The target is a DUF5666 domain-containing protein from Methylobacteriaceae: MKPSILALALVLALPVAANAQGHSHKGPNGGELVDVAGGHAEFVDTPTEIALHLSDEDGKPVSAKGATGKATILSGGKTETVDLAPTGTKLAGALTKPLASGDKVVVSARTADGRKIQVRHVER

The starting design is a 67-residue minibinder: MRRALRRFRRRFRDPAEFEAFRRMAERALPDVDDDVSDEDFEFLFEALMRRFRRLRREARRRRRRRR

The two are predicted to dock like this:
Amino acid sequence: MKPSILALALVLALPVAANAQGHSHKGPNGGELVDVAGGHAEFVDTPTEIALHLSDEDGKPVSAKGATGKATILSGGKTETVDLAPTGTKLAGALTKPLASGDKVVVSARTADGRKIQVRHVER
Amino acid sequence: MRRALRRFRRRFRDPAEFEAFRRMAERALPDVDDDVSDEDFEFLFEALMRRFRRLRREARRRRRRRR
């Protein structure tokens, strides 16, 4: 007797992880690692780039091929958007200027298999 | 955005003050995708509320100096 099919059905009833953002963890790329649906995402910014690194439940990097994303930056009462393109295991886009302290960023991304990823970030 | 704004209205006792905030928020976020969730809008609205309150304090200070 193998009730594996029933166990899979129960897993589908579990809460949506995208609503609960994990923090206090530093990712392998020096950024903020958060729990998302289906795994983890790590937000990293440099003076010239915003990136979201994708990994599975075990922390293993996963391909971003076929994924799409967009970052919305609210700075000083104005918004800018940055399209994020897949490169290897990350979604990344160019910044025209570094993020300033207190800037708010929301990232909306979708993987090739249809998973939606939502990340919120406050620049220190 | 409309749903998130309706939820945020509870933060205001004066309807005219909410209307001023709503106009500022709609100008700040003009072309935001449908992919932005209500929770993301509320996250952005918290930042805009801080700016709104600062601008109102500055406006009150300027009125007092001109009296």

The site is a set of target strands where hydrophobic L74, V106 and V122 lie among threonines and positively charged K70, K104 and R120, beside a loop carrying G76 and G77. Below, residues numbered 70 or higher are the target's, and the rest are the binder's.

The binder's third helix presents D40, F43, L44, A47, L48 and R51, while its second helix meets T79 and the loop between them reaches K70. Each variant is compared with the reference, the best design so far. All structures and outcomes are computed predictions, untested by experiment.

Problem: Is the D33Y, F43Y, L44W, R51Y variant worth synthesizing for tighter predicted binding?

Solution: No, it is predicted to bind far worse, with no reliable pose. It removes the charge pairing D33 with K70, enlarges two residues that rest on V106, and replaces the arginine at the glycine loop. The blame cannot be divided.

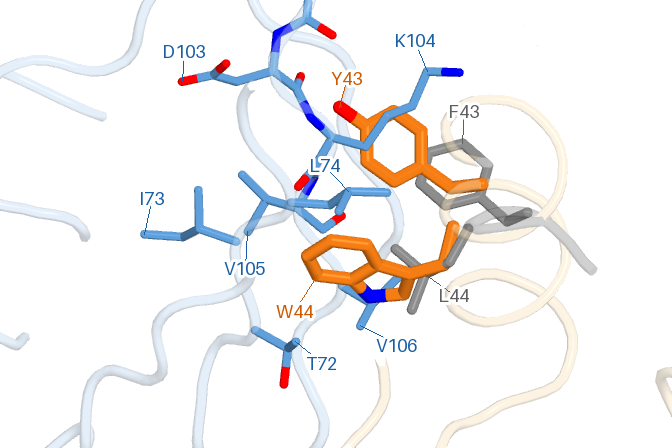
F43Y and L44W laid onto the reference pose near L74, K104 and V106, with old side chains gray, new ones orange and target residues blue. Throughout, dashed lines are the polar contacts of just the one model drawn; some don't hold up in repeat predictions, and the text doesn't count them.

Problem: Do E39D and R51K leave predicted binding increased, decreased or unchanged?

Solution: Decreased. In the reference, E39 only grazes R120, while R51 hydrogen-bonds to the G76 backbone. Lysine keeps the charge but may miss that bond, though the variant's placement is too uncertain to tell.

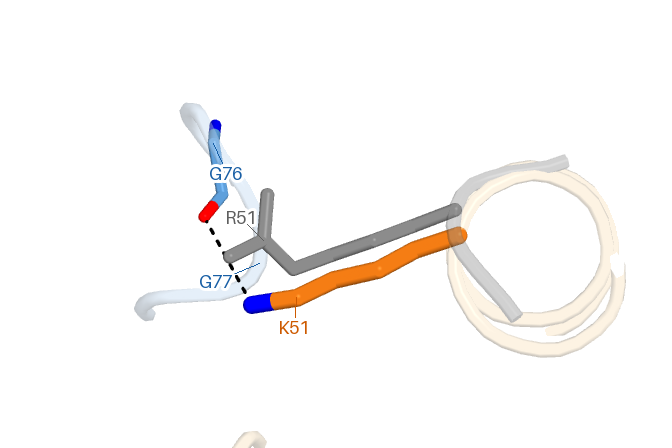
R51K beside target G76 and G77.

Problem: If the reference acquires F43E and R51N, which way does modelled binding move?

Solution: Sharply downward, and no clear pose emerges. F43 normally lies across K104, V106, R120 and V122. Glutamate might suit the positive charges, but probably covers the valines poorly, and asparagine may fall short of G76.

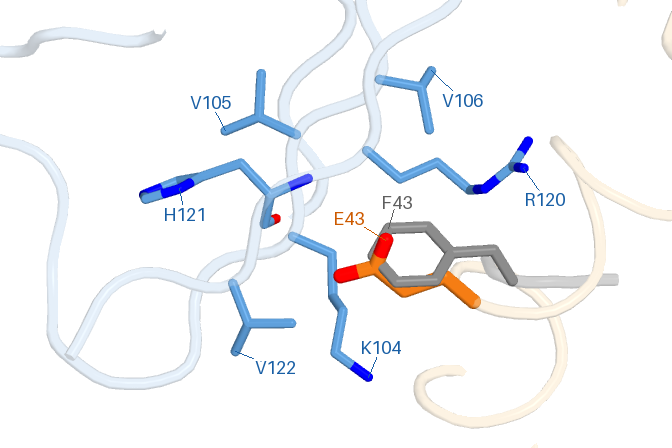
F43E laid onto the reference pose near target K104, V106, R120 and V122.

Problem: Is the E39L, A47P variant expected to bind better or worse than the reference?

Solution: Far worse. A47 sits against K104 from within the third helix, where proline would break backbone hydrogen bonding. A distorted helix is plausible, but there is no dependable pose, and E39L may contribute.

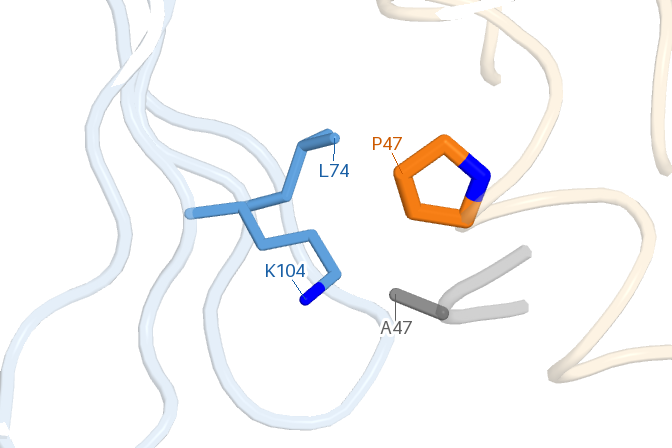
A47P near target L74 and K104.

Problem: Do the predictions justify synthesizing the A28L, L44M variant?

Solution: No, computed binding is much worse, and the docking is unresolved. A28 bonds to T79 through its backbone, which a larger side chain is unlikely to help. Flexible methionine may fit L74 and V106 less snugly than leucine.

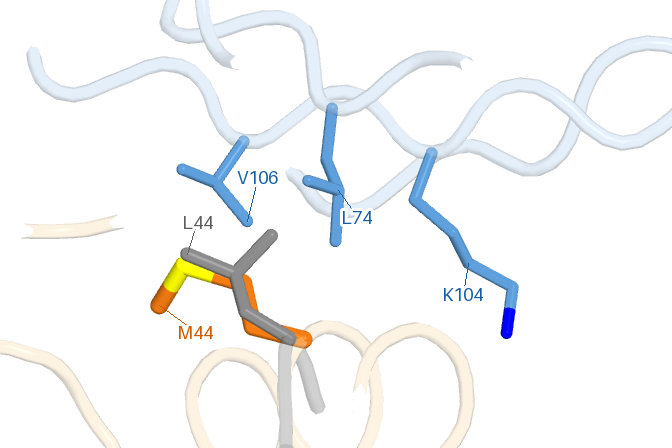
L44M laid onto the reference pose near target L74, K104 and V106.

Problem: How would you classify the predicted effect of A28E, D33E, D35T and F43I on binding?

Solution: Greatly decreased. Isoleucine lacks the broad ring of F43, and the loop mutations alter the partner of K70 and a residue skimming S108 and Q118. Without a trustworthy pose, all four remain suspects.

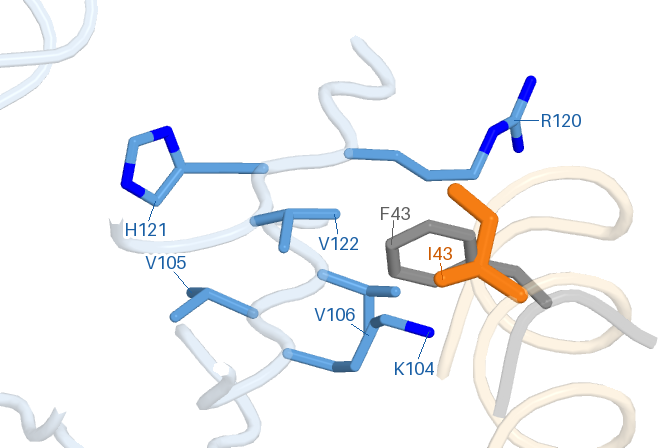
F43I laid onto the reference pose near target V106, R120 and V122.

Problem: Suppose the reference gains L29F and R51Y. Where does predicted binding go?

Solution: Strongly upward, making this the new reference. F29 rests on T79 as leucine did. Y51 gives up the hydrogen bond to G76 and lies against both glycines, and L48 now reaches G77. Glycine leaves backbone exposed, which may suit a flat ring, although neither mutation is tested alone.

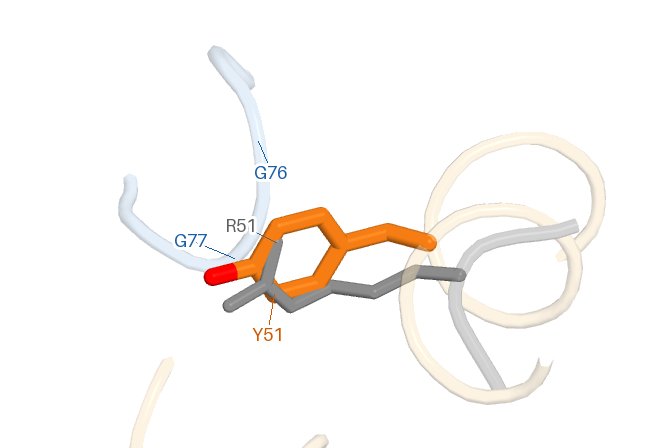
R51Y beside target G76 and G77.

Problem: Before ordering the D40F, Y51Q variant, should I expect better or worse binding?

Solution: Far worse, with no settled pose in the prediction. Phenylalanine cannot keep the salt bridge from D40 to R120, and glutamine removes the ring from the glycine loop. Crowding at position 40, the missing ring or both could be responsible.

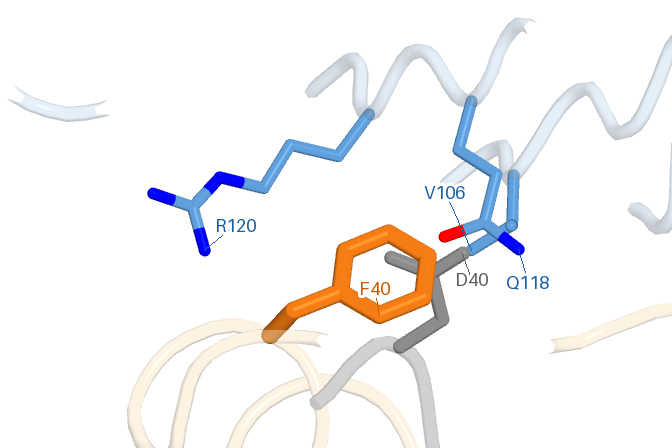
D40F near target V106, Q118 and R120.

Problem: Is the F29S, S37D variant worth making for tighter predicted binding?

Solution: No, it is expected to bind much worse, and its position is unclear. Serine probably cannot replace the ring against T79, while S37D adds charge to an already acidic loop near Q118.

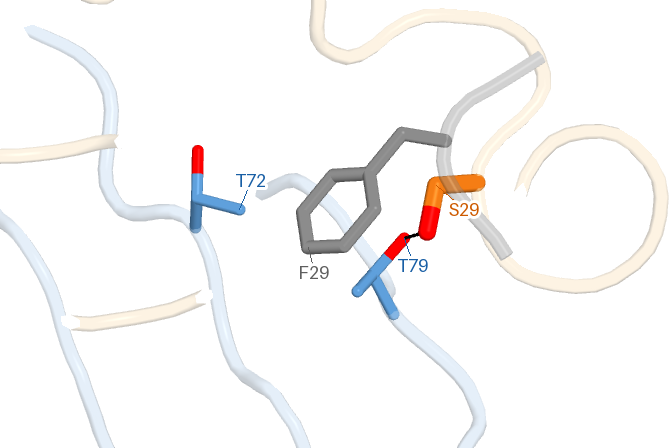
F29S near target T72 and T79.

Problem: With R2E and V36I, is computed binding increased, decreased or unchanged?

Solution: Increased, and both mutations carry forward. In the loop, V36 only brushes T72 and V106, whereas the larger I36 settles against T72, perhaps filling a gap. Position 2, in the first helix, makes no lasting target contact, so any contribution is presumably indirect.

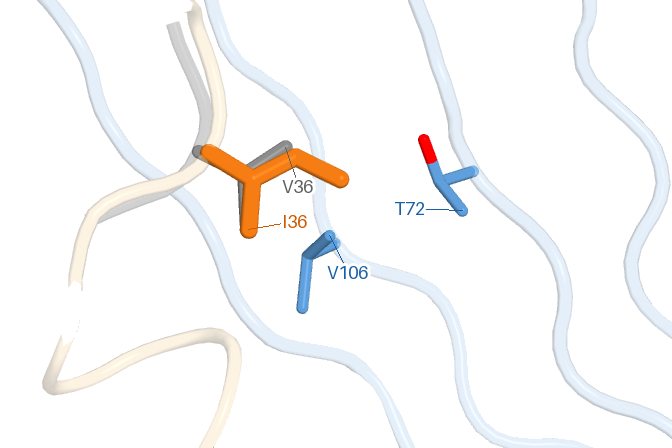
V36I near target T72 and V106.

Problem: In which direction would D40A and F43W move modelled binding?

Solution: Upward, and the reference takes both. A40 still touches V106, and W43 keeps the partners of F43. The salt bridges to R120 and K70 disappear, as does a backbone bond from D35 to S108, but S37 gains hydrogen bonds to Q118 and L44 reaches K104. The new fit apparently outweighs those losses.

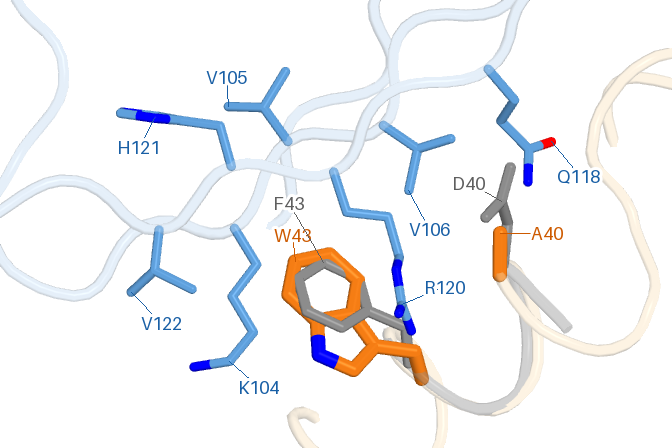
F43W and D40A near target K104, V106, Q118 and R120.

Problem: Would an A40D, F41Y, W43F, R63G variant be predicted to bind better or worse?

Solution: Worse. Reverting positions 40 and 43 brings back both salt bridges and loses the bonds from S37 to Q118, suggesting again that the arrangement engaging Q118 is preferable. Positions 41 and 63 have no steady target contact, though indirect effects are possible.

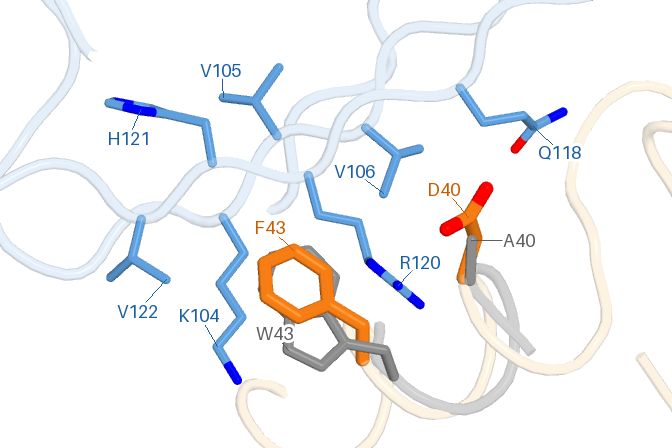
W43F and A40D near target V106, Q118 and R120.

Problem: Does the A28Y, L44M variant merit synthesis?

Solution: No, predicted binding falls steeply. Y28 keeps the backbone bond to T79. M44 trades K104 for T72, I36 loses T72, and the binder's loop finds new contacts. Methionine may be displacing I36, but it has never been tried without a mutation at position 28.

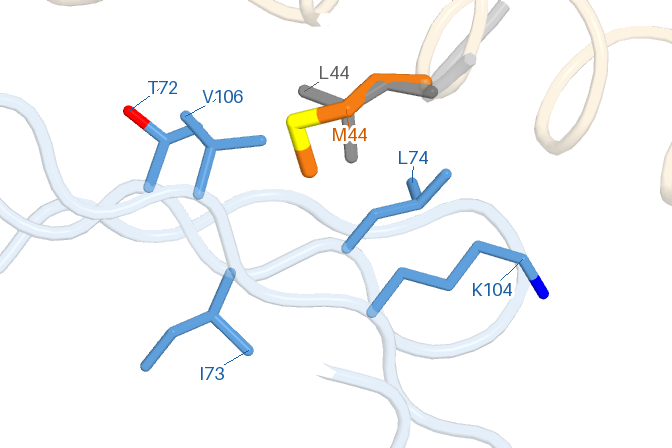
L44M near target T72, L74, K104 and V106.

Problem: How should the effect of F29H and S37D on computed binding be classified?

Solution: Greatly decreased. The more polar H29 hardly reaches T79, the binder shifts, and L44 loses K104. D37 keeps the bonds to Q118, which points toward position 29, although S37D accompanies both replacements of F29 and cannot be cleared.

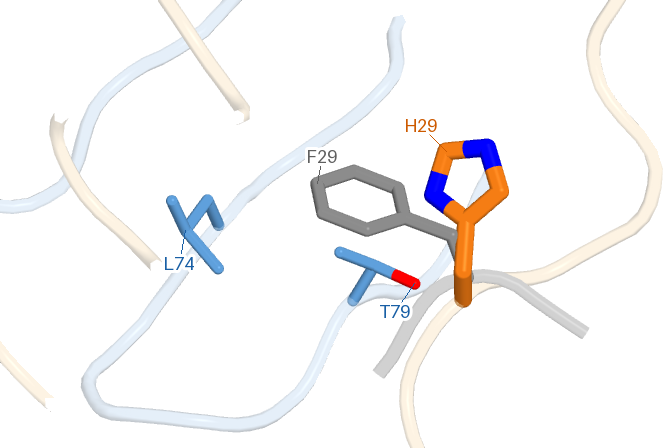
F29H near target L74 and T79.

Problem: If the reference picks up A4I, P15E, S37A and A40M, where does predicted binding head?

Solution: Downward. A37 keeps the backbone bond to Q118 but loses the side-chain one. M40 spreads onto Q118 and R120, and the D35 backbone bond to Q118 appears, yet L44 leaves K104 and positive R50 approaches that lysine. The extra contact seemingly fails to compensate. Positions 4 and 15 make no regular contact.

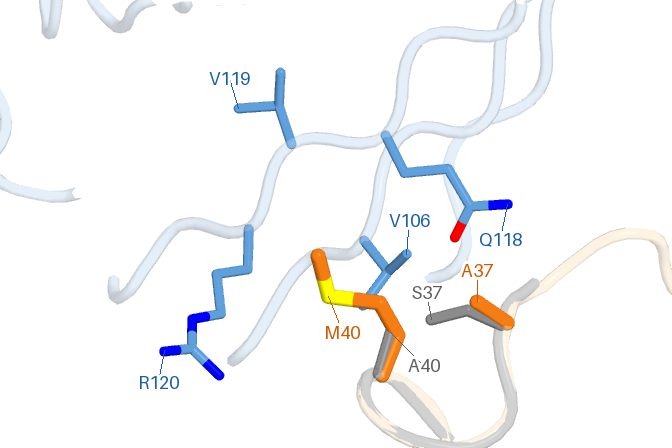
A40M and S37A near target V106, Q118 and R120.

Problem: I'm considering the D33L, L48Y variant. Is its modelled binding better or worse?

Solution: Far worse. Position 33 is only marginally in contact before and after, and Y48 meets L74 and G77 just as leucine does. The contacts do not explain a drop this large.

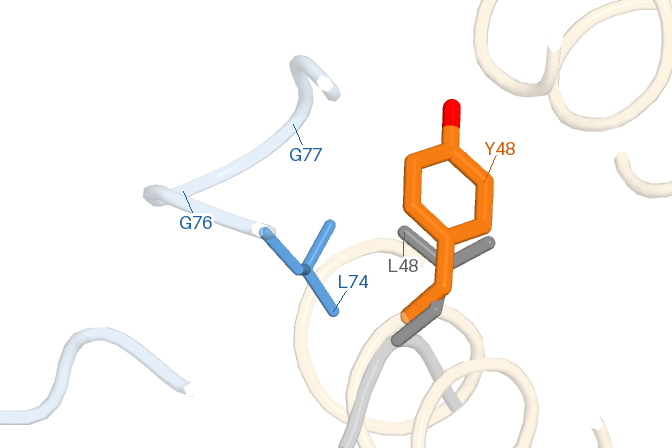
L48Y near target L74, G76 and G77.

Problem: Is the P30A, W43F, A47S, R67Q variant worth synthesizing?

Solution: Yes, it is predicted to bind better and becomes the reference. S47 stays against K104 and adds a hydrogen bond to it. F43 gains a backbone bond to K104 and contact with H121. In the loop, V32 meets T72, D33 pairs with K70 again, and D35 bonds to Q118, while A30 and Q67 make no steady contact. The credit cannot be split, but W43F evidently can be part of a gain or a loss.

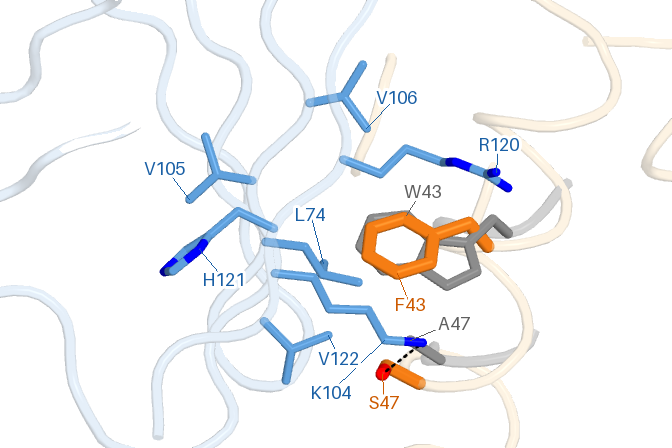
W43F and A47S near target K104, V106, H121 and V122.

This variant is the best overall and is predicted to bind far better than the start. It carries R2E, L29F, P30A, V36I, D40A, A47S, R51Y and R67Q: MERALRRFRRRFRDPAEFEAFRRMAERAFADVDDDISDEAFEFLFESLMRYFRRLRREARRRRRRRQ

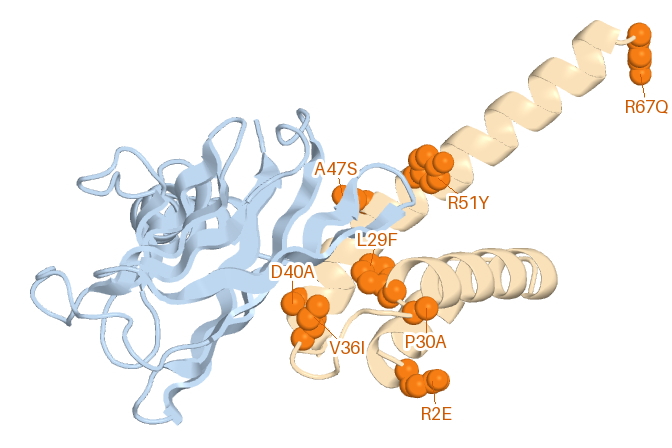
The final complex, with the target pale blue, the binder pale orange and side chains that differ from the start as orange spheres.

The predictions favor a hydrophobic helix face over target L74, V106 and V122, with phenylalanine or tryptophan at binder position 43 and leucines at 44 and 48. They also favor aromatic rings alongside it, F29 on T79 and Y51 on the glycine loop, which arrive together in the largest gain.

Small residues appear to suit positions 40 and 47, with alanine over V106 and serine bonding to K104. In the loop, the preferred designs place isoleucine at 36 against T72 and serine at 37 against Q118. A salt bridge to R120 appears dispensable.

The predictions discourage proline within the contact helix, nonaromatic residues at 43, polar residues at 29, bulk at 28 or 40, methionine at 44 and tyrosine at 48. Each comes bundled with other mutations, so these cautions are inferences from combinations.